A tryptophan, with its broad aromatic ring, is the most distinctive residue of this largely helical site on a DUF7693 domain-containing protein from Pseudomonas. The starting design was a 70-residue minibinder. All structures and effects on binding described here came from computation, not experiment.

Target sequence: MTPTGETLFLQTNPPTQPRPALSAREVCQILRDAALQTRHLQCLDTRSPVQVDIEGWRLTLDFDGKHLRHCQSCVCPAGREGLFEDWQRYGTDPVSLLSTWELAQIERLLSEGCRST

Starting binder: EDDDDDDDEEEIMKLIQQVVDKLKEKKKNPGDKTIESQILKLGDKLEKKVKKNGMDFGDVLDKLNDYFNS

Here is the predicted structure of the unmutated complex.
């Protein structure tokens, strides 16, 4: 099974055929849009791991209150999903594809948006 | 005094404004990859200039965000 060994265990994805998993580049673009503030980032859950919504994209981020380490998962509005473990097969994740200034921008947005009180 | 730092700060402020202007253009033309590429190049230039001057890039991003949201 050359492409994946894709299995339907747990059904973590809705029908995946022909809908491939989210690529790290697709999720990086969403994070980049949030960093550039062309899309609105809303914090949904301030407890680690942080959950955010970026205009219909739901991301679970490994953010410790100061540094964003990686994106654990993302679900796009169409229901496609991406997982950190899958992205690592390409040697990266969406956060690692950001420039340092884009990453710093997101860390500032998370610090301000996910610090509620 | 060594007021060359003021010239670098002026250039940093100019870069901030250029990024803000391009971000506003991006919102008007969200599918335009040329605008996105320009924003990323300007942002990278801004970061390098800020770090070369020993400034806190987080403070610069706060100013950029204030300008963009104003």
């Amino acid at each position: 099974m050359t492409p994946t060994g894709e299995t339907l265990f747990l059904q973590t994805n809705p029908p995946t055929q022909p809908r491939p998993a989210l690529s790290a580049r697709e999720v990086c673009q969403i994070l980049r849009d949030a960093a550039l503030q062309t899309r609105h980032l809303q914090c949904l859950d301030t407890r680690s791991p942080v959950q955010v919504d970026i205009e219909g994209w739901r991301l679970t981020l490994d953010f410790d209150g100061k540094h964003l380490r990686h994106c654990q998962s993302c679900v796009c509005p169409a229901g496609r999903e991406g997982l950190f473990e899958d992205w690592q097969r390409y040697g990266t994740d969406p956060v690692s594809l950001l420039s340092t200034w884009e990453l710093a921008q997101i860390e500032r947005l998370l610090s301000e948006g996910c610090r509620s009180t | 005094e060594d007021d060359d730092d003021d010239d670098d700060e002026e250039e940093i402020m100019k870069l901030i404004q250029q990024v803000v202007d391009k971000l506003k253009e991006k919102k008007k033309n969200p599918g335009d990859k040329t605008i996105e590429s320009q924003i990323l190049k300007l942002g990278d230039k801004l970061e390098k200039k800020v770090k070369k001057n020993g400034m806190d890039f987080g403070d610069v991003l706060d100013k950029l965000n204030d300008y963009f949201n104003s």

Each variant was made from, and compared with, the best design so far, called the parent sequence.

## Variant 1

Following K26->L + F57->L, the predicted complex was far more stable. The starting binder could not be placed reliably on the target. Now L26, in helix 1, rested against the target's L36 and T38, and L57, in helix 3, against its W101. Both leucines plausibly supplied well-fitting nonpolar surface, though their shares could not be separated. This became the parent sequence.

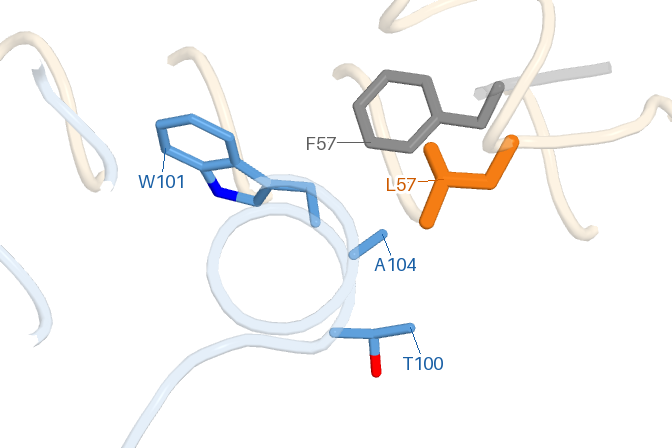
F57->L near target T100, W101 and A104, with the old side chain gray, the new one orange and target residues blue. These views use one predicted model apiece and draw its polar contacts as dashes; the text follows the consensus of the predictions, so the two can differ.

## Variant 2

Introducing K33->H + L61->W greatly decreased predicted affinity. In the parent sequence, K33 in helix 2 hydrogen-bonded to the target's Q29, and L61 in helix 3 lay against its A104 and Q105. The variant had no dependable pose. Histidine may have been too short, tryptophan too bulky, or both.

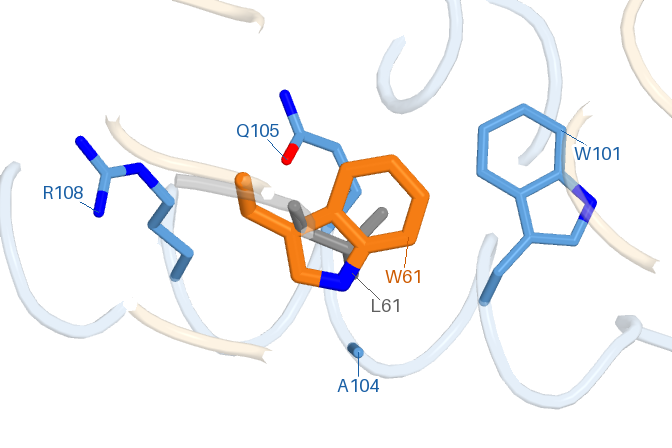
L61->W with target W101, A104, Q105 and R108.

## Variant 3

Against the parent sequence, K33->L was predicted to give a poorer binder. Leucine cannot form lysine's hydrogen bond to the target's Q29, and it found no lasting contact in exchange. The binder's D62 also came near the like-charged target E112. Either could have contributed.

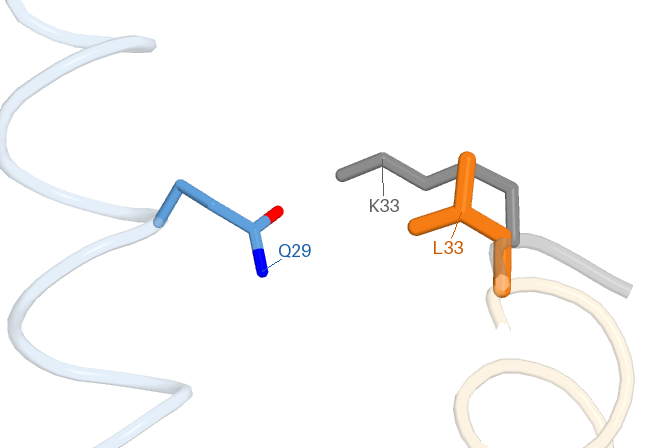
K33->L with target Q29.

## Variant 4

The modelled grip of the L57->Q + F68->S variant loosened sharply. These helix 3 residues had lain against the target's W101 and Q37, respectively. With both made polar, no reliable pose remained, perhaps because too little nonpolar surface was left to bury.

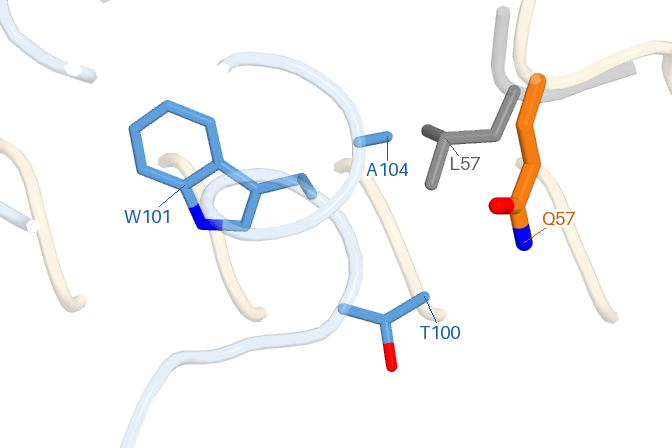
L57->Q, overlaid on the earlier design's pose, with target T100, W101 and A104.

## Variant 5

As for L57->F + L61->V, the binder was predicted to bind much worse. The leucines had covered the target's W101, A104 and Q105, whereas the variant's placement was uncertain. Both replacements were hydrophobic, suggesting that shape mattered too: phenylalanine is larger and flat, while valine is shorter and less suited to helices.

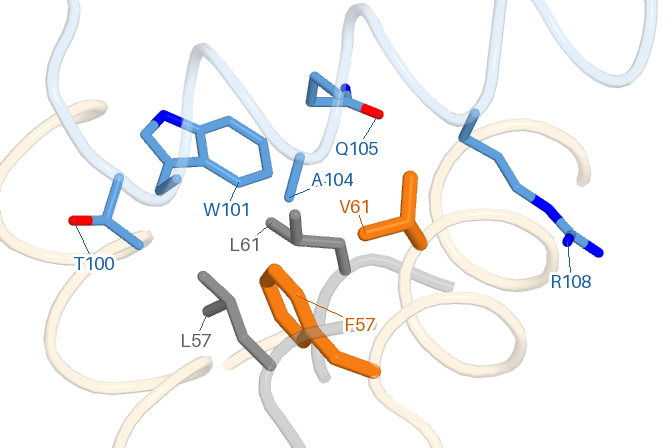
L61->V + L57->F with target T100, W101, A104, Q105 and R108.

## Variant 6

In predicted binding, the V19->M variant was improved. The valine, in helix 1, had made no consistent target contact, but methionine reached the target's W101. Its long, flexible, sulfur-containing side chain suits aromatic rings, which probably explained the gain. M19 was carried forward.

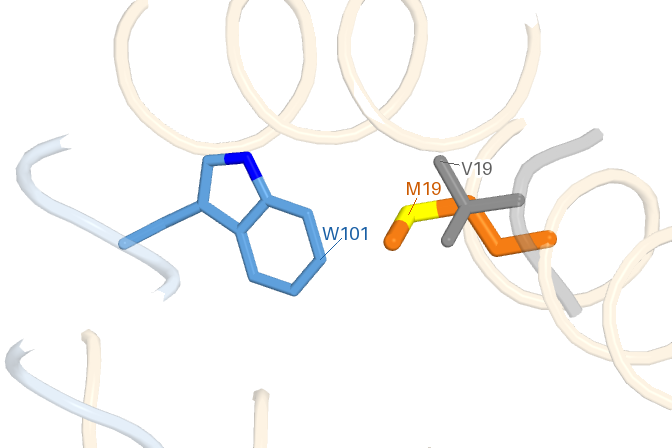
V19->M with target W101.

## Variant 7

Following D44->H + G58->W, the computed complex was less stable. In helix 2, D44 had grazed the target's S99 and W101, while histidine grazed only W101. In helix 3, G58 had a backbone hydrogen bond to the target's R108, which gave way to tryptophan lying against E107 and R108. The binder's E47 gained a hydrogen bond to the target's W101 backbone, but the new contacts apparently did not offset the losses.

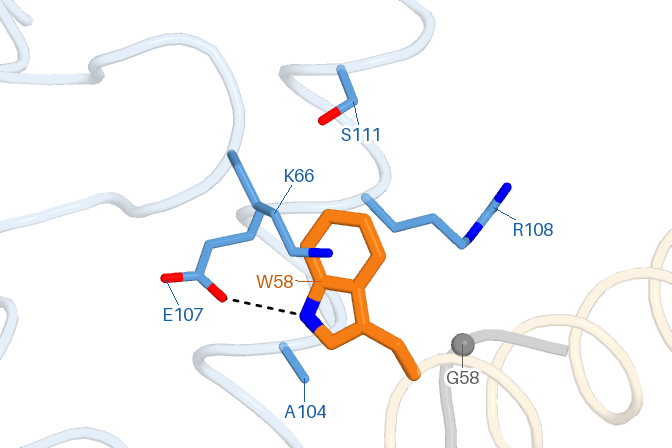
G58->W with target K66, A104, E107, R108 and S111.

## Variant 8

Introducing I12->V + G58->N increased predicted affinity. Position 12, in helix 1, had no persistent target contact before or after. N58 only brushed the target's A104 and R108, replacing glycine's backbone hydrogen bond. However, E47 in binder helix 2 gained hydrogen bonds to the target's T100 and W101 backbone, so the benefit may have been indirect. Neither mutation was tested alone, and both entered the parent sequence.

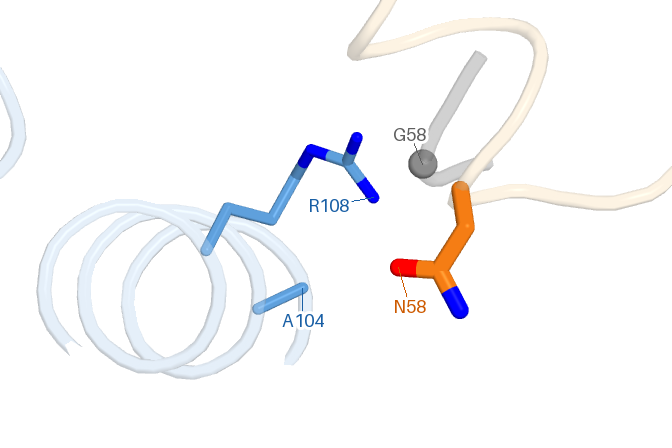
G58->N with target A104 and R108.

## Variant 9

Relative to the parent sequence, I39->L + L61->T was predicted to give a far poorer binder. I39, in helix 2, had lightly touched the target's L36 and W101, and L61 had covered its A104 and Q105. The variant lacked a trustworthy pose. Small, polar threonine seemed the likelier cause, though the isoleucine swap could not be excluded.

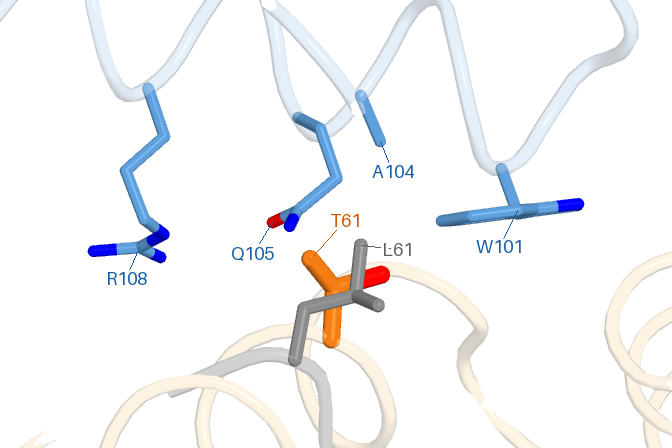
L61->T with target W101, A104, Q105 and R108.

## Variant 10

The predicted grip of the L40->R + D62->W variant was much looser. L40, in helix 2, had nestled against the target's R32 and W101. Arginine gained a salt bridge to target E102, but left W101 and put positive charge beside R32. In helix 3, W62 still touched the target's R108 but could not keep aspartate's salt bridge. Binder L26 also lost target L36, and binder E47 lost its bond to the W101 backbone. Poorer charge matching probably contributed.

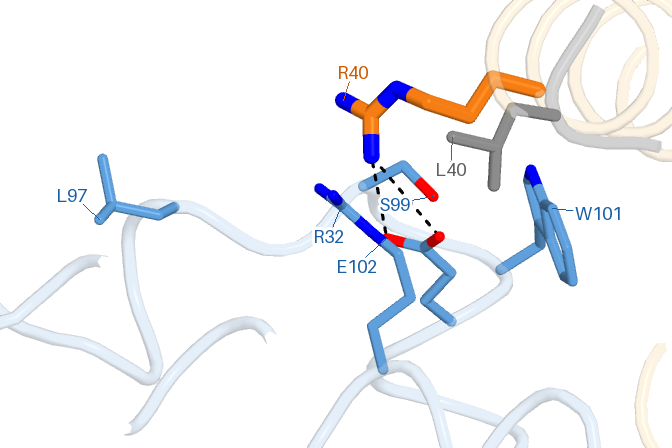
L40->R with target R32, L97, S99, W101 and E102.

## Variant 11

With F68->L, the binder was expected to bind about as well as before. Leucine made lighter contact with the target's Q37 than the ring had. Binder K27 moved against Q37, perhaps compensating, while binder L26 lost target L36. The parent sequence was kept.

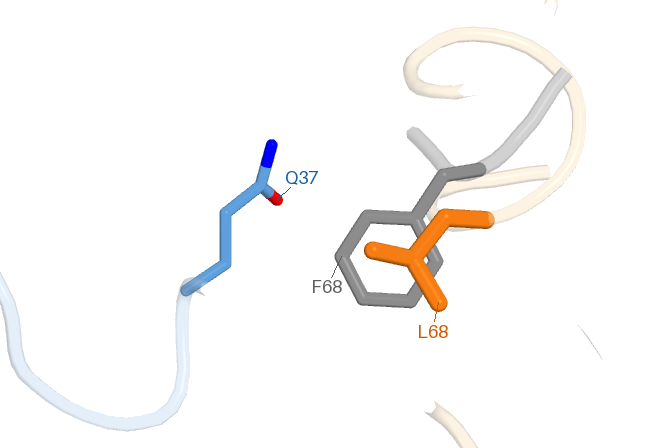
F68->L with target Q37.

## Variant 12

In predicted binding, the L23->N variant was impaired. L23, in helix 1, had made nonpolar contact with the target's L36. Asparagine hydrogen-bonded to that residue's backbone instead, while binder L26 and L57 lost their contacts with target L36 and W101, respectively. The polar bond seemed a poor trade for hydrophobic burial.

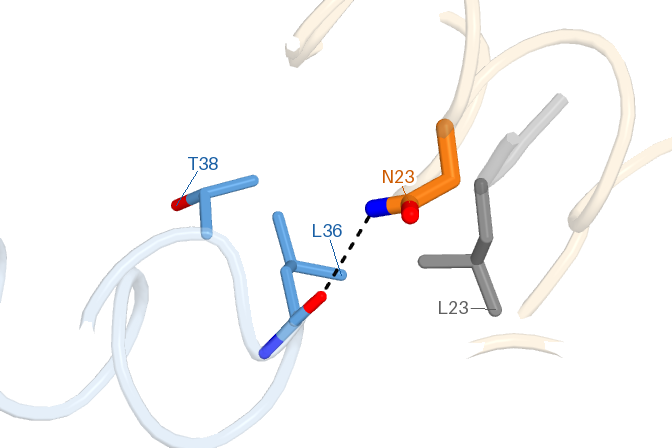
L23->N with target L36 and T38.

## Variant 13

Following M19->K + E47->Q, the modelled complex was far less stable. M19 had rested on the target's W101, and E47 had lain against its T100, hydrogen-bonding to that residue and the W101 backbone. No convincing pose survived. Adding charge beside the ring or neutralizing the glutamate, a strong hydrogen-bond acceptor, could each have been responsible.

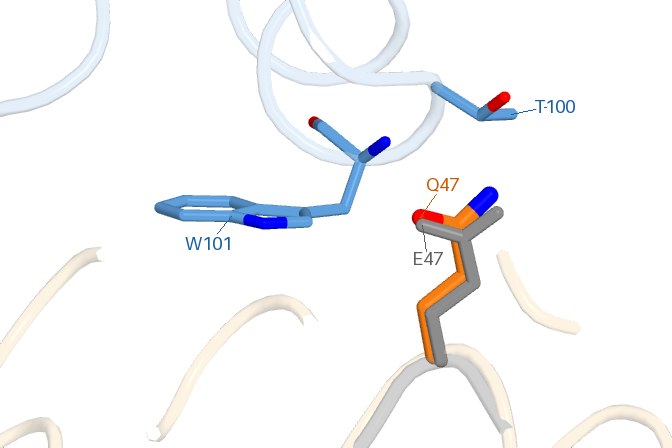
E47->Q, overlaid on the earlier design's pose, with target T100 and W101.

## Variant 14

Introducing M19->E greatly decreased predicted affinity. With a carboxylate where methionine had met the target's W101, the binder could no longer be placed with confidence. Valine had supported a pose without that contact, so the likely problem was the cost of burying a charge.

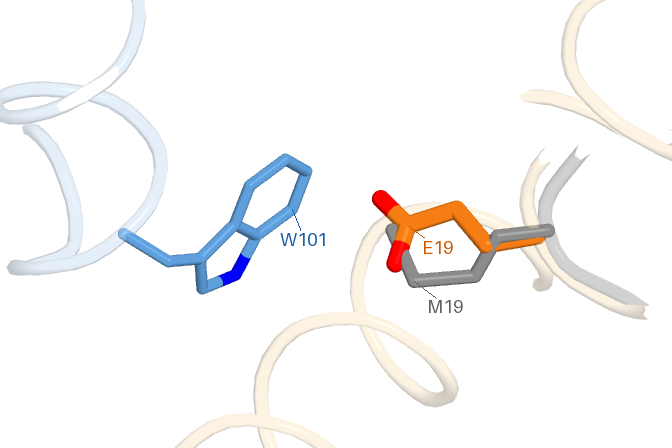
M19->E, overlaid on the earlier design's pose, with target W101.

## Variant 15

Against the parent sequence, L57->D + N58->Q was predicted to make a much poorer binder. L57 had sat against the target's W101, while N58 only skimmed its A104 and R108. The variant had no reliable pose. Charged aspartate beside the ring was the more plausible cause, although it was not tested alone.

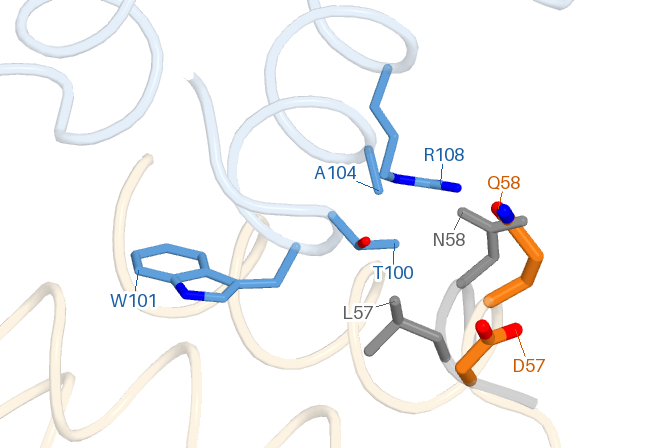
L57->D + N58->Q, overlaid on the earlier design's pose, with target T100, W101, A104 and R108.

## Variant 16

The computed grip of the L23->Q + F68->N variant loosened. Close contacts with the target's L36 and Q37 became glancing ones, Q23 with target A35 and L36, and N68 with Q37. Binder K27 reached target T38, but binder L26 lost L36, and binder D62 approached the like-charged target E112. As with asparagine, a polar residue at binder position 23 appeared to weaken the hydrophobic patch.

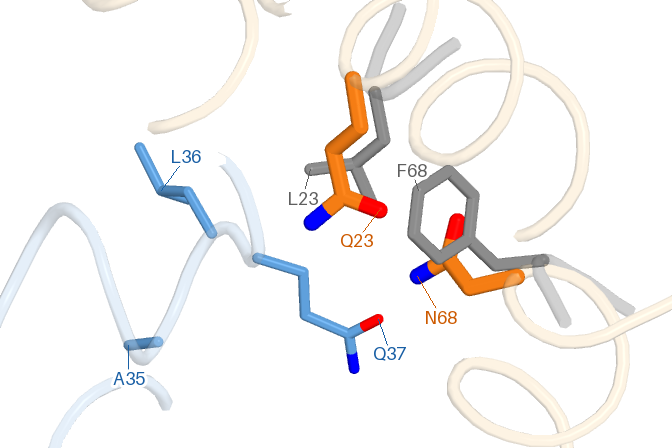
L23->Q + F68->N with target A35, L36 and Q37.

## Variant 17

As for F68->L + S70->Q, predicted binding stayed about the same. Leucine took over the ring's contact with the target's Q37, joined by binder K27, while binder D44 lost a hydrogen bond to target W101. Position 70, in the terminal loop, had no lasting target contact either way. The parent sequence was kept.

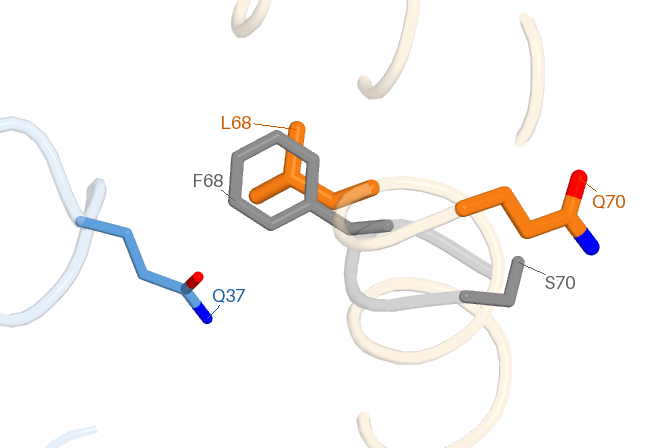
F68->L + S70->Q with target Q37.

## What the target wants

The best design was variant 8, carrying I12->V + V19->M + K26->L + F57->L + G58->N. It had a confidently modelled interface and was predicted to bind far better than the start.

Final binder: EDDDDDDDEEEVMKLIQQMVDKLKELKKNPGDKTIESQILKLGDKLEKKVKKNGMDLNDVLDKLNDYFNS

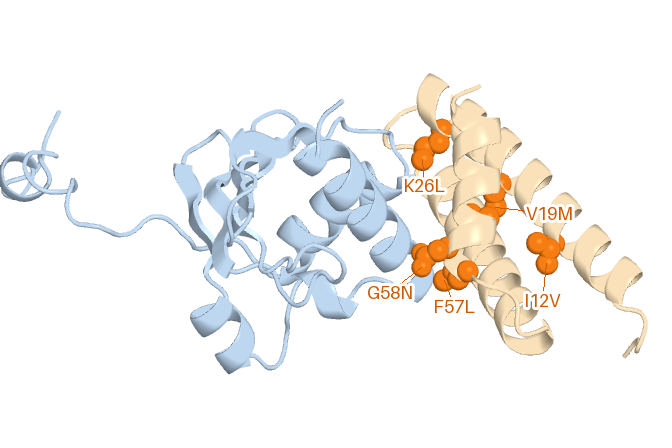
The whole final complex, with the target pale blue, the binder pale orange and side chains that differ from the start as orange spheres.

The predictions favored nonpolar side chains around the target's W101, supplied by binder M19, L40 and L57. They also favored binder L23 and L26 against target L36, and binder L61 against target A104 and Q105. Binder position 68, beside target Q37, accepted phenylalanine or leucine.

The favored polar partners were binder K33 for target Q29, E47 for target T100 and the W101 backbone, and D62 for target R108. Binder D44 also hydrogen-bonded to target W101, N65 to target Q37 and Q105, and E36 to target Q29, despite lying near the like-charged target D33.

The predictions disfavored glutamate at binder position 19, asparagine at 23 and leucine at 33. Paired mutations suggested, less directly, avoiding charge at 40, polar or aromatic residues at 57, and larger or smaller replacements for L61.